Designing a nanobody against inorganic diphosphatase

The surface that this nanobody covered on inorganic diphosphatase had three parts: a loop of histidines and glycines, a helix displaying leucines and alanines, and a strand whose backbone was available for hydrogen bonding.

The target sequence was: MSVLVEGVVEWTRGTLDRFVWRGDQVVPYRREAWPAPVNYGCLPGTLNPADQAEVDAVWLGEPLAVGQRVTAVPTGLLTLADGDHKVIFGDLEDHHGGDLLALLAWFPPERGAQLAGPEEAAAWLASLLNSG

The starting nanobody, a VHH, was: QVQLVESGGGMVQPGGSLRLSCAASGFTSTILYDSWVRRAPGKGPEWVSDIEYESGDTWYADSVKGRFTISRDNAKNTLYLQMNSLKPEDTALYYCARLTESNGIYTLHWGQGTQVTVSS

The two are predicted to dock like this:
């Protein structure tokens, strides 16, 4: 069953100024060396054991505002060799050198980025609730 | 086992030309796109051009349209980027990349990169 998941945008695609979620609001964090290729943020109330932080999230498509709350069903899971996986929202079937390619290219090759579908995202999120 | 190996980079004066090659080997998964991506000093990756494997449809970034041509030779399993009318802002490390799919899993494979330097 698909489950709606709420995230908060911390870093708007195409911008350099990154923010961070502090449990009740986003606050300035740092200026990055290059713009985010996608909207980036986190899933409040989750914990990824790989880095002891909220699960990271990506929203494909149009730029979203910093601090914007987005509730949607995950469409994919970006897996990384270090376990710091990202939950993906938005259309994964973009074929045009669009957000899919930009997302996969964002990580250095040694991180082993792969992108899986919504079933894998749901299973991974569920596994975080059961590991304990 | 999969491998992408770029070649053809070097130094060139503004207005010059270079042809990059990317030899592919070991791929058994479905190939969706072949791409050229560049990273200039202090900048993030910039998608230069794509070619869709099945259709042969191409895409170019506005910054290179009309100057660069992506092509593929299937008999040699080689991707090319013909770069004409080169400008100093084209200076970057150029990577070839291949997007594959297997059982619903998308993987982007990278070469090592080849340096292009455009300066007088």
């Amino acid at each position: 069953m698909s489950v709606l998941v709420e995230g908060v945008v911390e870093w708007t695609r195409g911008t350099l100024d990154r923010f961070v979620w502090r449990g009740d609001q986003v606050v300035p964090y740092r200026r990055e060396a290059w713009p985010a290729p996608v909207n980036y943020g986190c899933l409040p109330g989750t914990l990824n054991p790989a880095d002891q932080a909220e699960v990271d999230a990506v929203w494909l498509g149009e730029p979203l505002a910093v601090g914007q709350r987005v509730t949607a069903v995950p469409t994919g899971l970006l897996t990384l060799a270090d376990g710091d996986h990202k939950v993906i929202f938005g259309d994964l079937e973009d074929h045009h050198g669009g957000d899919l390619l930009a997302l996969l290219a964002w990580f250095p090759p040694e991180r082993g980025a792969q992108l899986a579908g919504p079933e894998e995202a749901a299973a991974w999120l569920a596994s975080l609730l059961n590991s304990g | 086992q999969v491998q992408l190996v770029e070649s053809g980079g070097g130094m060139v004066q503004p207005g010059g030309s270079l042809r990059l090659s990317c030899a592919a080997s070991g791929f058994t998964s479905t190939i969706l796109y072949d791409s050229w991506v560049r990273r200039a000093p202090g900048k993030g990756p910039e998608w230069v051009s794509d070619i869709e494997y099945e259709s042969g449809d191409t895409w170019y970034a506005d910054s290179v349209k009309g100057r660069f041509t992506i092509s593929r030779d299937n008999a040699k399993n080689t991707l090319y980027l013909q770069m004409n009318s080169l400008k100093p802002e084209d200076t970057a490390l150029y990577y070839c990349a291949r997007l594959t799919e297997s059982n619903g899993i998308y993987t982007l494979h990278w070469g090592q990169g080849t340096q292009v330097t455009v300066s007088s």

All structures and changes in binding were predicted by computer, with nothing measured at the bench. Residues were numbered sequentially along each chain, without an antibody numbering scheme.

At the target's loop, the binder's Tyr33 lay against His95 and hydrogen bonded to the backbone of His96, while its Asp50 bonded to the backbone of Gly97. The helix was covered by the binder's Trp47, Leu99, Leu108 and Trp110. Binder residues 105 to 107, in CDR3, ran along the strand. Each mutant was made from, and compared with, the best design so far, called the template.

The first mutant changed tyrosine 106 to valine, in CDR3, and ranked lower. The tyrosine had rested against the target's Leu100 and Leu115, bridging helix and strand. Valine kept both the contact and the backbone hydrogen bond with Leu115, but no longer reached Leu100. The lost hydrophobic contact probably accounted for the cost in this setting, and the starting design remained the template.

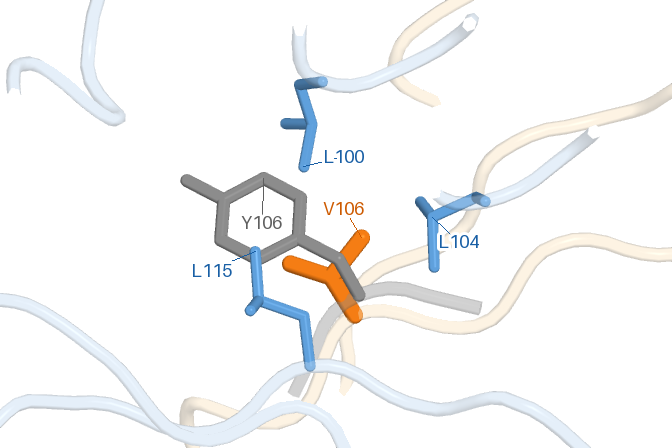
Tyrosine 106 to valine near Leu100, Leu104 and Leu115, with the old side chain gray, the new one orange and the target's residues blue. Dashes in these pictures mark polar contacts in a single prediction; the discussion ignores those that don't recur across predictions.

Changing leucine 108 to aspartate, further along CDR3, was predicted to be damaging. Leucine had covered the target's Leu104 and Ala105, whereas aspartate met only Leu104. The nanobody shifted, bringing its framework residues Arg39 and Pro45 onto target Ala105. Meanwhile its Ile105 left the strand and its Tyr106 lost target Leu100. The framework's gains apparently did not make up for the displaced CDR3, and the change was dropped.

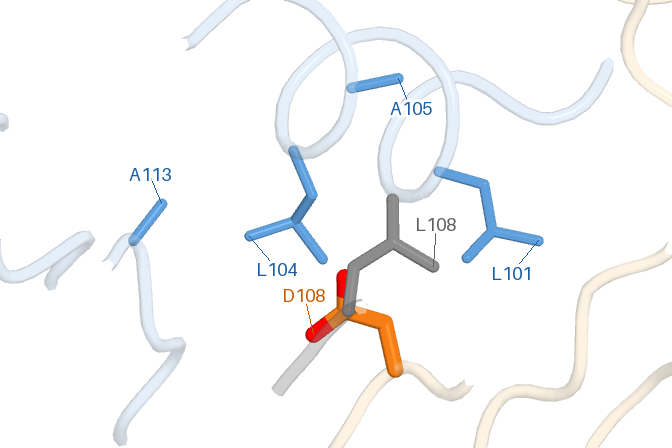
Leucine 108 to aspartate, with target Leu101, Leu104, Ala105 and Ala113.

A mutant pairing leucine 99 to isoleucine with isoleucine 105 to proline, both in CDR3, ranked below the template. Position 99 still met the target's Leu100 and Leu101. Proline, however, only grazed the strand where isoleucine had lain against target Gln114 and Ala116. The pose moved, and binder Thr107 lost its hydrogen bond to Gln114. Proline restricts the backbone and may have suited this stretch poorly, though neither change was tested alone.

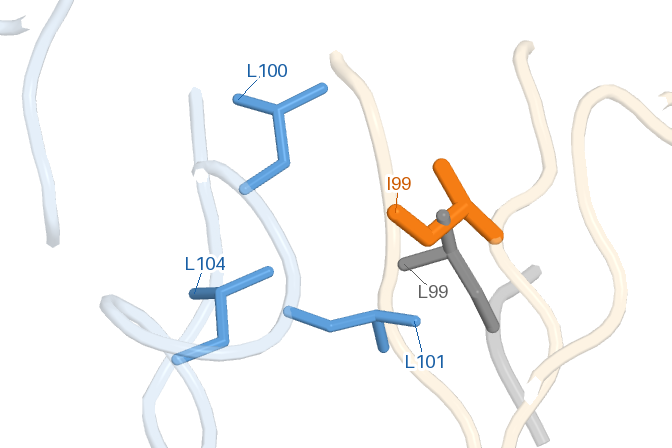
Leucine 99 to isoleucine, with target Leu100, Leu101 and Leu104.

Combining tyrosine 106 to valine with leucine 108 to aspartate was predicted to be advantageous, although each had ranked lower alone. As before, valine held the target's Leu115 and aspartate touched its Leu104. This time the pose stayed put. Binder Trp47 gained target Gly98 and binder Ala97 gained target Leu101, although the hydrogen bond from binder Thr107 was lost. Perhaps two smaller side chains let the nanobody settle against the helix in a way that one could not. The single changes had been a poor guide to the pair, which became the template.

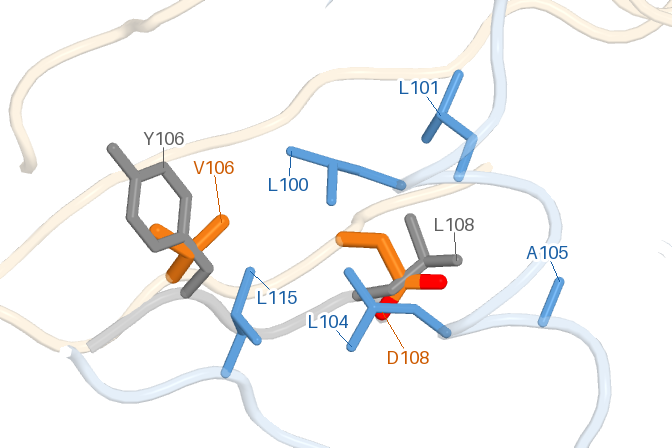
Tyrosine 106 to valine and leucine 108 to aspartate, with target Leu100, Leu101, Leu104, Ala105 and Leu115.

The next mutant carried tyrosine 33 to methionine in CDR1, glutamate 52 to tyrosine in CDR2 and isoleucine 105 to glycine in CDR3, and it ranked far lower. In the template, Tyr33 only brushed target His95, Glu52 had no steady partner, and Ile105 lay on the target's strand. The mutant could not be placed reliably, so its contacts were unknown. Glycine removed a packing side chain, but any of the changes could have contributed.

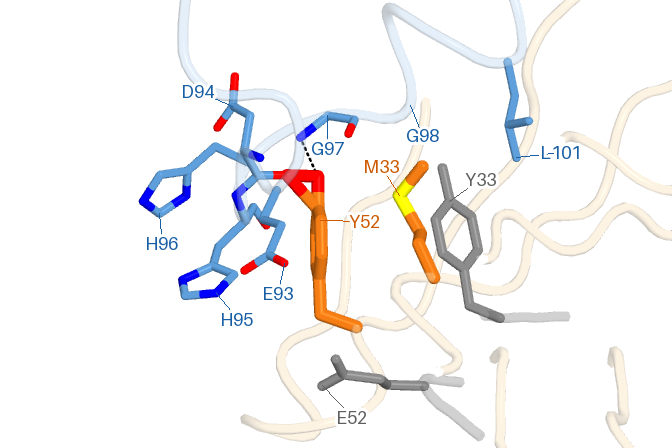
Tyrosine 33 to methionine and glutamate 52 to tyrosine, with target Glu93 through Gly98 and Leu101.

Tryptophan 59 to threonine, in CDR2, together with valine 106 to phenylalanine was expected to reduce affinity sharply. The tryptophan had leaned on the target's His96 and the valine on its Leu115. No trustworthy pose emerged afterwards. Removing a broad ring at the loop and adding one at the strand were both plausible causes, and the template was kept.

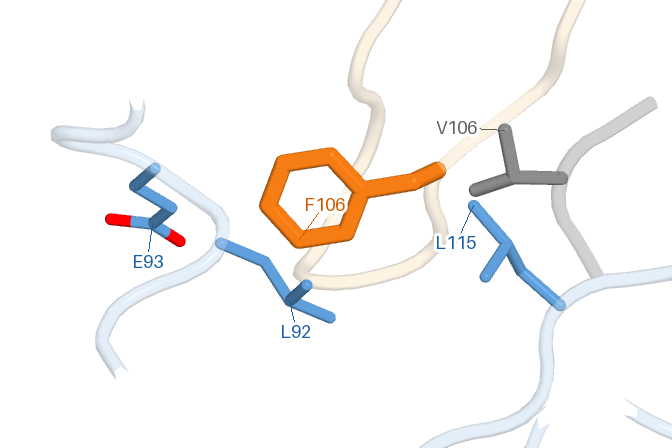
Valine 106 to phenylalanine, with target Leu92, Glu93 and Leu115.

On its own, valine 106 to leucine ranked far below the template. Valine had sat against target Leu115, backbone bonded to backbone, but with leucine the binding position became uncertain. Valine branches close to the backbone and favors an extended chain, while leucine carries its bulk farther out. Since the larger tyrosine had served well beside binder Leu108, the preference for a compact residue seemed to depend on having Asp108.

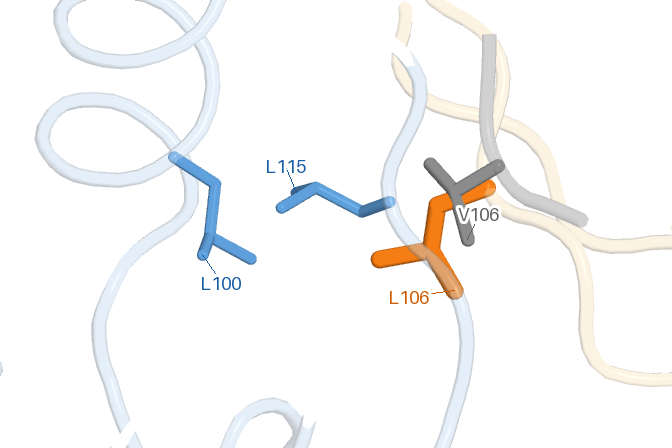
Valine 106 to leucine, with target Leu100 and Leu115.

Glutamate 52 to threonine plus valine 106 to leucine was predicted to be very damaging. Position 52 had no steady contact before or after. Leucine touched the target's Leu92 and Leu115, but the backbone hydrogen bond was gone. The nanobody moved, making framework contacts with target Trp34 and Ala105 while its Leu99 lost target Leu101 and its Ile105 left the strand. This suggested how leucine might unseat CDR3, without excluding an effect of the threonine.

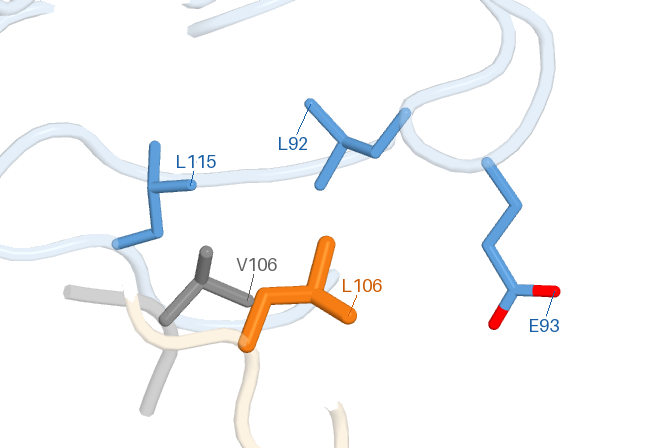
Valine 106 to leucine, with target Leu92, Glu93 and Leu115.

Another mutant combined aspartate 50 to glutamate in CDR2, isoleucine 105 to proline and valine 106 to leucine, and ranked much lower. The original residues had bonded to the target's Gly97 backbone and held its strand from Gln114 to Ala116. Their replacements gave no dependable arrangement. Because the leucine alone had caused a large drop, little could be learned about the other two changes.

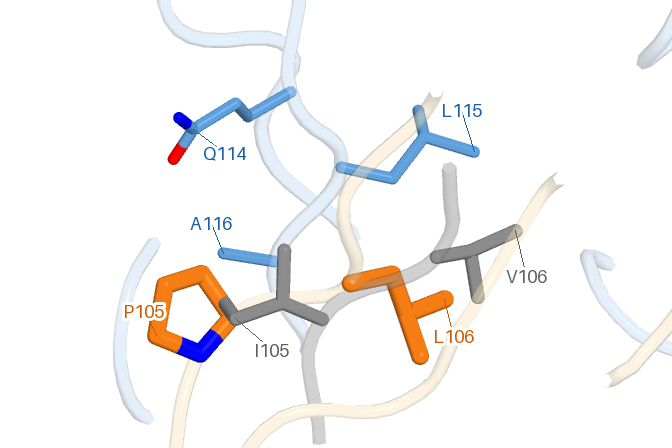
Valine 106 to leucine and isoleucine 105 to proline, with target Gln114, Leu115 and Ala116.

The single change of glutamate 52 to leucine was expected to reduce affinity greatly. Neither side chain had a steady partner on the target, and the only difference elsewhere was a new contact between binder Trp47 and target His95. The contacts did not explain this result. An acidic group near the histidine loop may have mattered even without direct contact, and the template kept its glutamate.

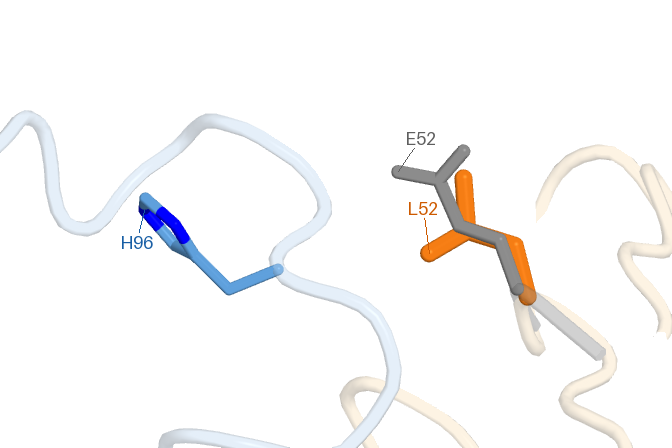
Glutamate 52 to leucine, with target His96.

With tyrosine 33 to lysine, tryptophan 59 to histidine and glycine 104 to histidine, one change in each CDR, the nanobody ranked far lower. Its Tyr33 had skimmed target His95, its Trp59 had rested on target His96, and its Gly104 had lightly touched the strand. The prediction offered no reliable complex. A positive charge beside the histidines, a smaller ring at 59 or new bulk at 104 could each have been responsible.

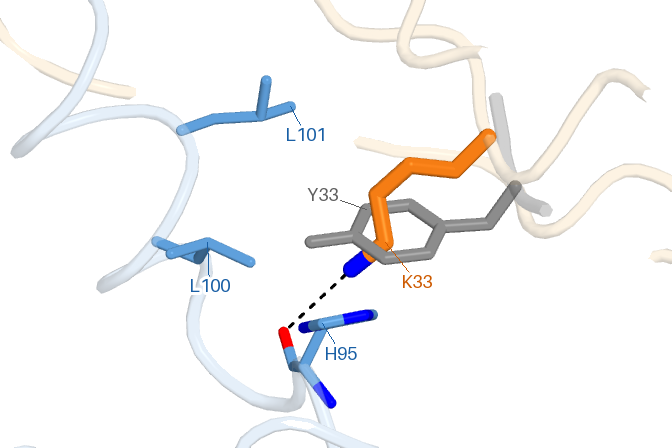
Tyrosine 33 to lysine, with target His95, Leu100 and Leu101.

Serine 35 to arginine, in CDR1, along with leucine 99 to valine was predicted to be severely damaging. Both positions had faced the target's helix, with serine just reaching Leu101 and leucine covering Leu100 and Leu101. The mutant's placement was too uncertain to interpret. A long, charged arginine seemed a poor match for this hydrophobic patch, and valine might have fallen short of it, but the effects were not separated.

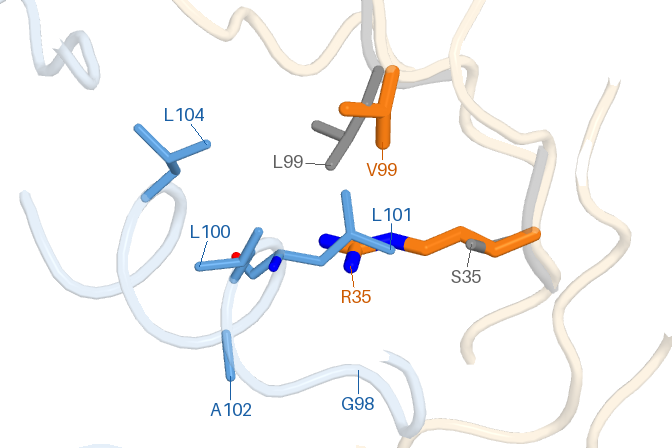
Leucine 99 to valine and serine 35 to arginine, laid onto the template's pose, with target Gly98, Leu100, Leu101, Ala102 and Leu104.

Changing glycine 104 to tyrosine gave a mutant that ranked much lower. Both residues made only glancing contact with the target's Leu115, Ala116 and Gly117, so the contacts left the drop unexplained. Glycine can adopt backbone angles that other residues find difficult, and CDR3 may have needed that freedom as it approached the strand.

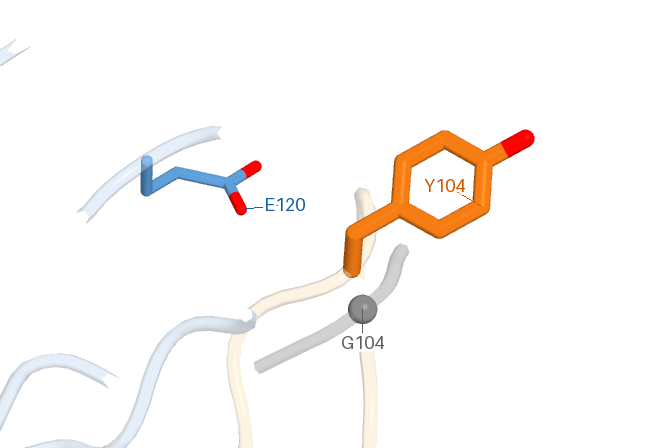
Glycine 104 to tyrosine, with target Glu120.

Aspartate 108 to tyrosine was expected to reduce affinity steeply. Aspartate had sat against the target's Leu104, whereas the tyrosine mutant found no convincing position. A ring might seem a natural partner for a leucine-rich helix, yet alongside binder Val106 both leucine and tyrosine ranked below aspartate. This arrangement appeared to prefer a small or acidic residue, and aspartate stayed.

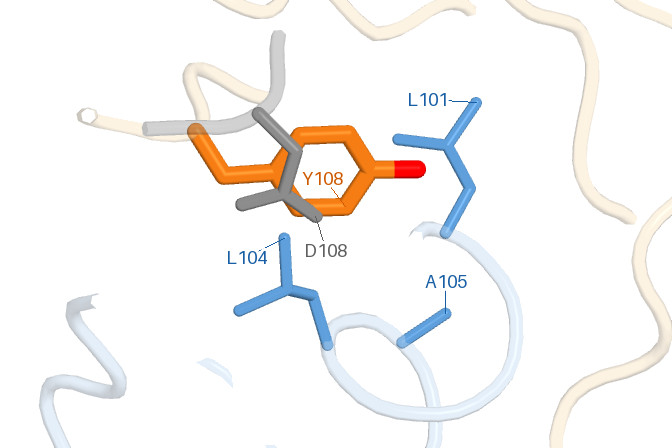
Aspartate 108 to tyrosine, with target Leu101, Leu104 and Ala105.

A mutant with serine 29 to alanine and tyrosine 33 to glutamate in CDR1, plus isoleucine 105 to methionine, ranked higher. Position 29 made no steady contact in either form. Glutamate settled against target His95, which tyrosine had only grazed. Methionine kept the contacts with target Gln114 and Ala116, and binder Thr107 recovered its hydrogen bond to Gln114. An acid can partner a histidine, and flexible methionine may have fitted the strand more easily, but no single change could be credited. All three entered the template.

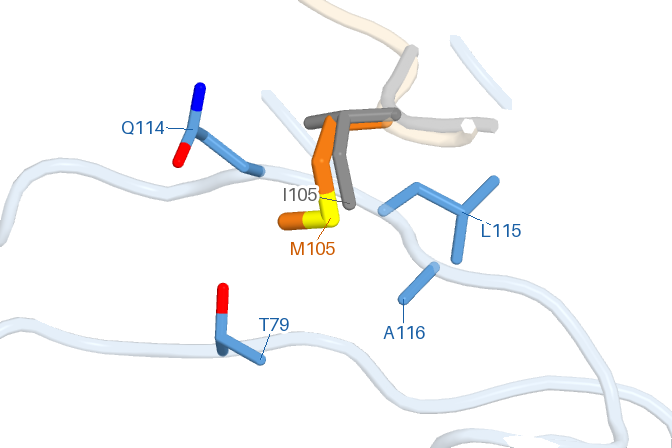
Isoleucine 105 to methionine, with target Thr79, Gln114, Leu115 and Ala116.

Serine 55 to threonine, in CDR2, was predicted to be tolerated, ranking about level with the template. Neither residue engaged the target steadily, so the extra methyl group presumably had little to gain or disturb. The change was not carried forward.

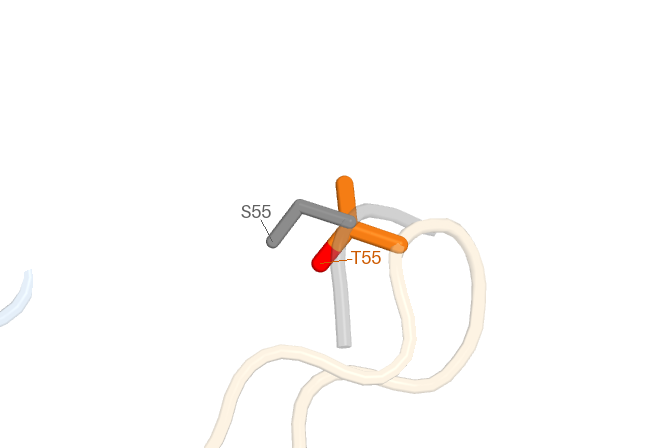
Serine 55 to threonine, with no target residue near enough to draw.

Changing glutamate 52 to aspartate was expected to enhance affinity. Either residue only brushed target His95, and the gains appeared among its neighbors. Binder Glu33 formed a hydrogen bond to His95, while binder Asp50 met target His96 and renewed the bond to the Gly97 backbone seen in earlier designs. Keeping the charge on a shorter side chain may have let the nearby acids fit the loop better, a reading consistent with the large drop for uncharged leucine. This mutant became the template.

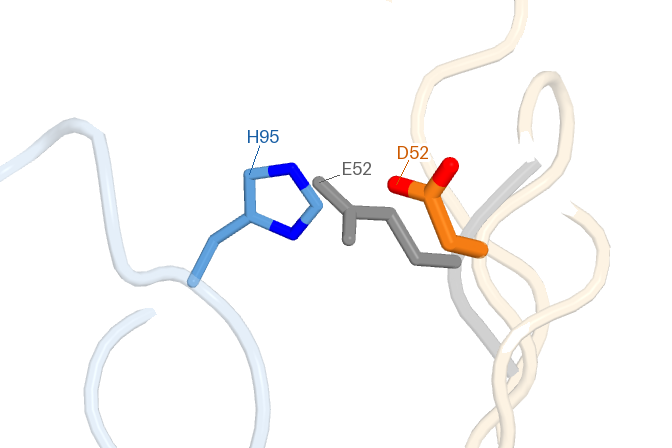
Glutamate 52 to aspartate, with target His95.

Leucine 32 to threonine, in CDR1, combined with tryptophan 59 to tyrosine ranked lower. Threonine gave up leucine's faint contact with target His95, and the ring at 59 moved from target His96 to His95. Binder Glu33 no longer nestled against His95, and binder Asp50 lost its hold on His96 and the Gly97 backbone. Either change might have disturbed the network around the target's loop, and neither was kept.

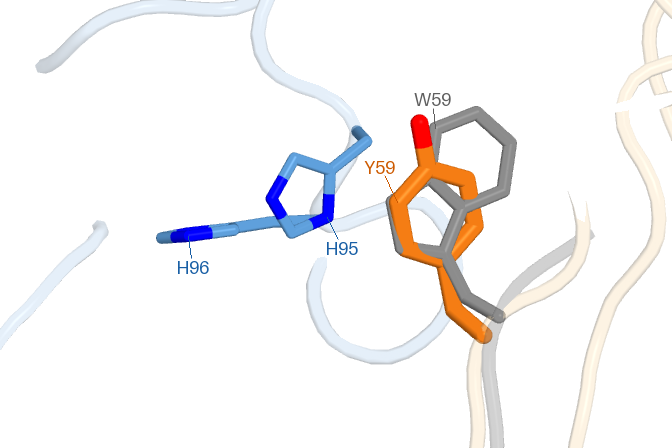
Tryptophan 59 to tyrosine, with target His95 and His96.

The best design overall carried serine 29 to alanine, tyrosine 33 to glutamate, glutamate 52 to aspartate, isoleucine 105 to methionine, tyrosine 106 to valine and leucine 108 to aspartate. It ranked far higher than the start, and its interface was predicted with confidence.

Its sequence was: QVQLVESGGGMVQPGGSLRLSCAASGFTATILEDSWVRRAPGKGPEWVSDIDYESGDTWYADSVKGRFTISRDNAKNTLYLQMNSLKPEDTALYYCARLTESNGMVTDHWGQGTQVTVSS

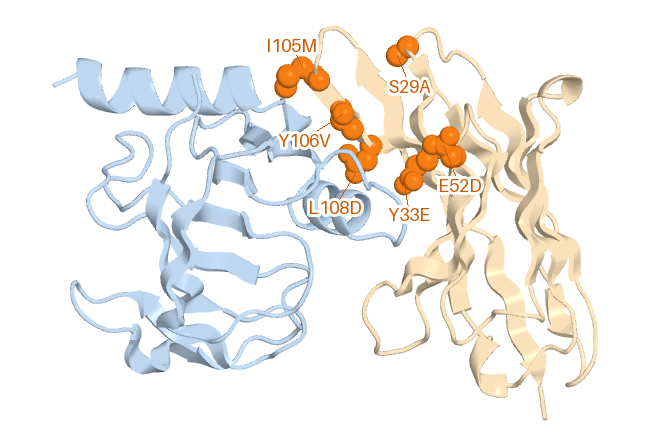
The whole final complex, with the target pale blue, the binder pale orange and the side chains that differ from the start as orange spheres.

At the target's histidine loop, the predictions favored acidic side chains beside a broad aromatic ring. The binder's Glu33 bonded to His95, its Asp50 bonded to the Gly97 backbone, and its Trp59 lay on His96, with a short acid at 52 in support. Over the helix they favored hydrophobic cover, with the binder's Ala97, Leu99 and Trp110 gathered around target Leu101 and its Trp47 on the adjoining glycines.

Along the strand, the favored binder had a flexible hydrophobic methionine at 105 against target Thr79, Gln114 and Ala116, a compact valine at 106 sharing a backbone hydrogen bond with target Leu115, and a threonine at 107 bonded to target Gln114. The valine was preferred only together with aspartate at binder position 108, beside target Leu104. Once that pair was present, the predictions argued against larger residues at 106 or 108, tyrosine in place of Gly104, and leucine at 52. Proline or glycine at 105 and positive charges at 33 or 35 also looked worth avoiding, though they were only ever tried alongside other changes.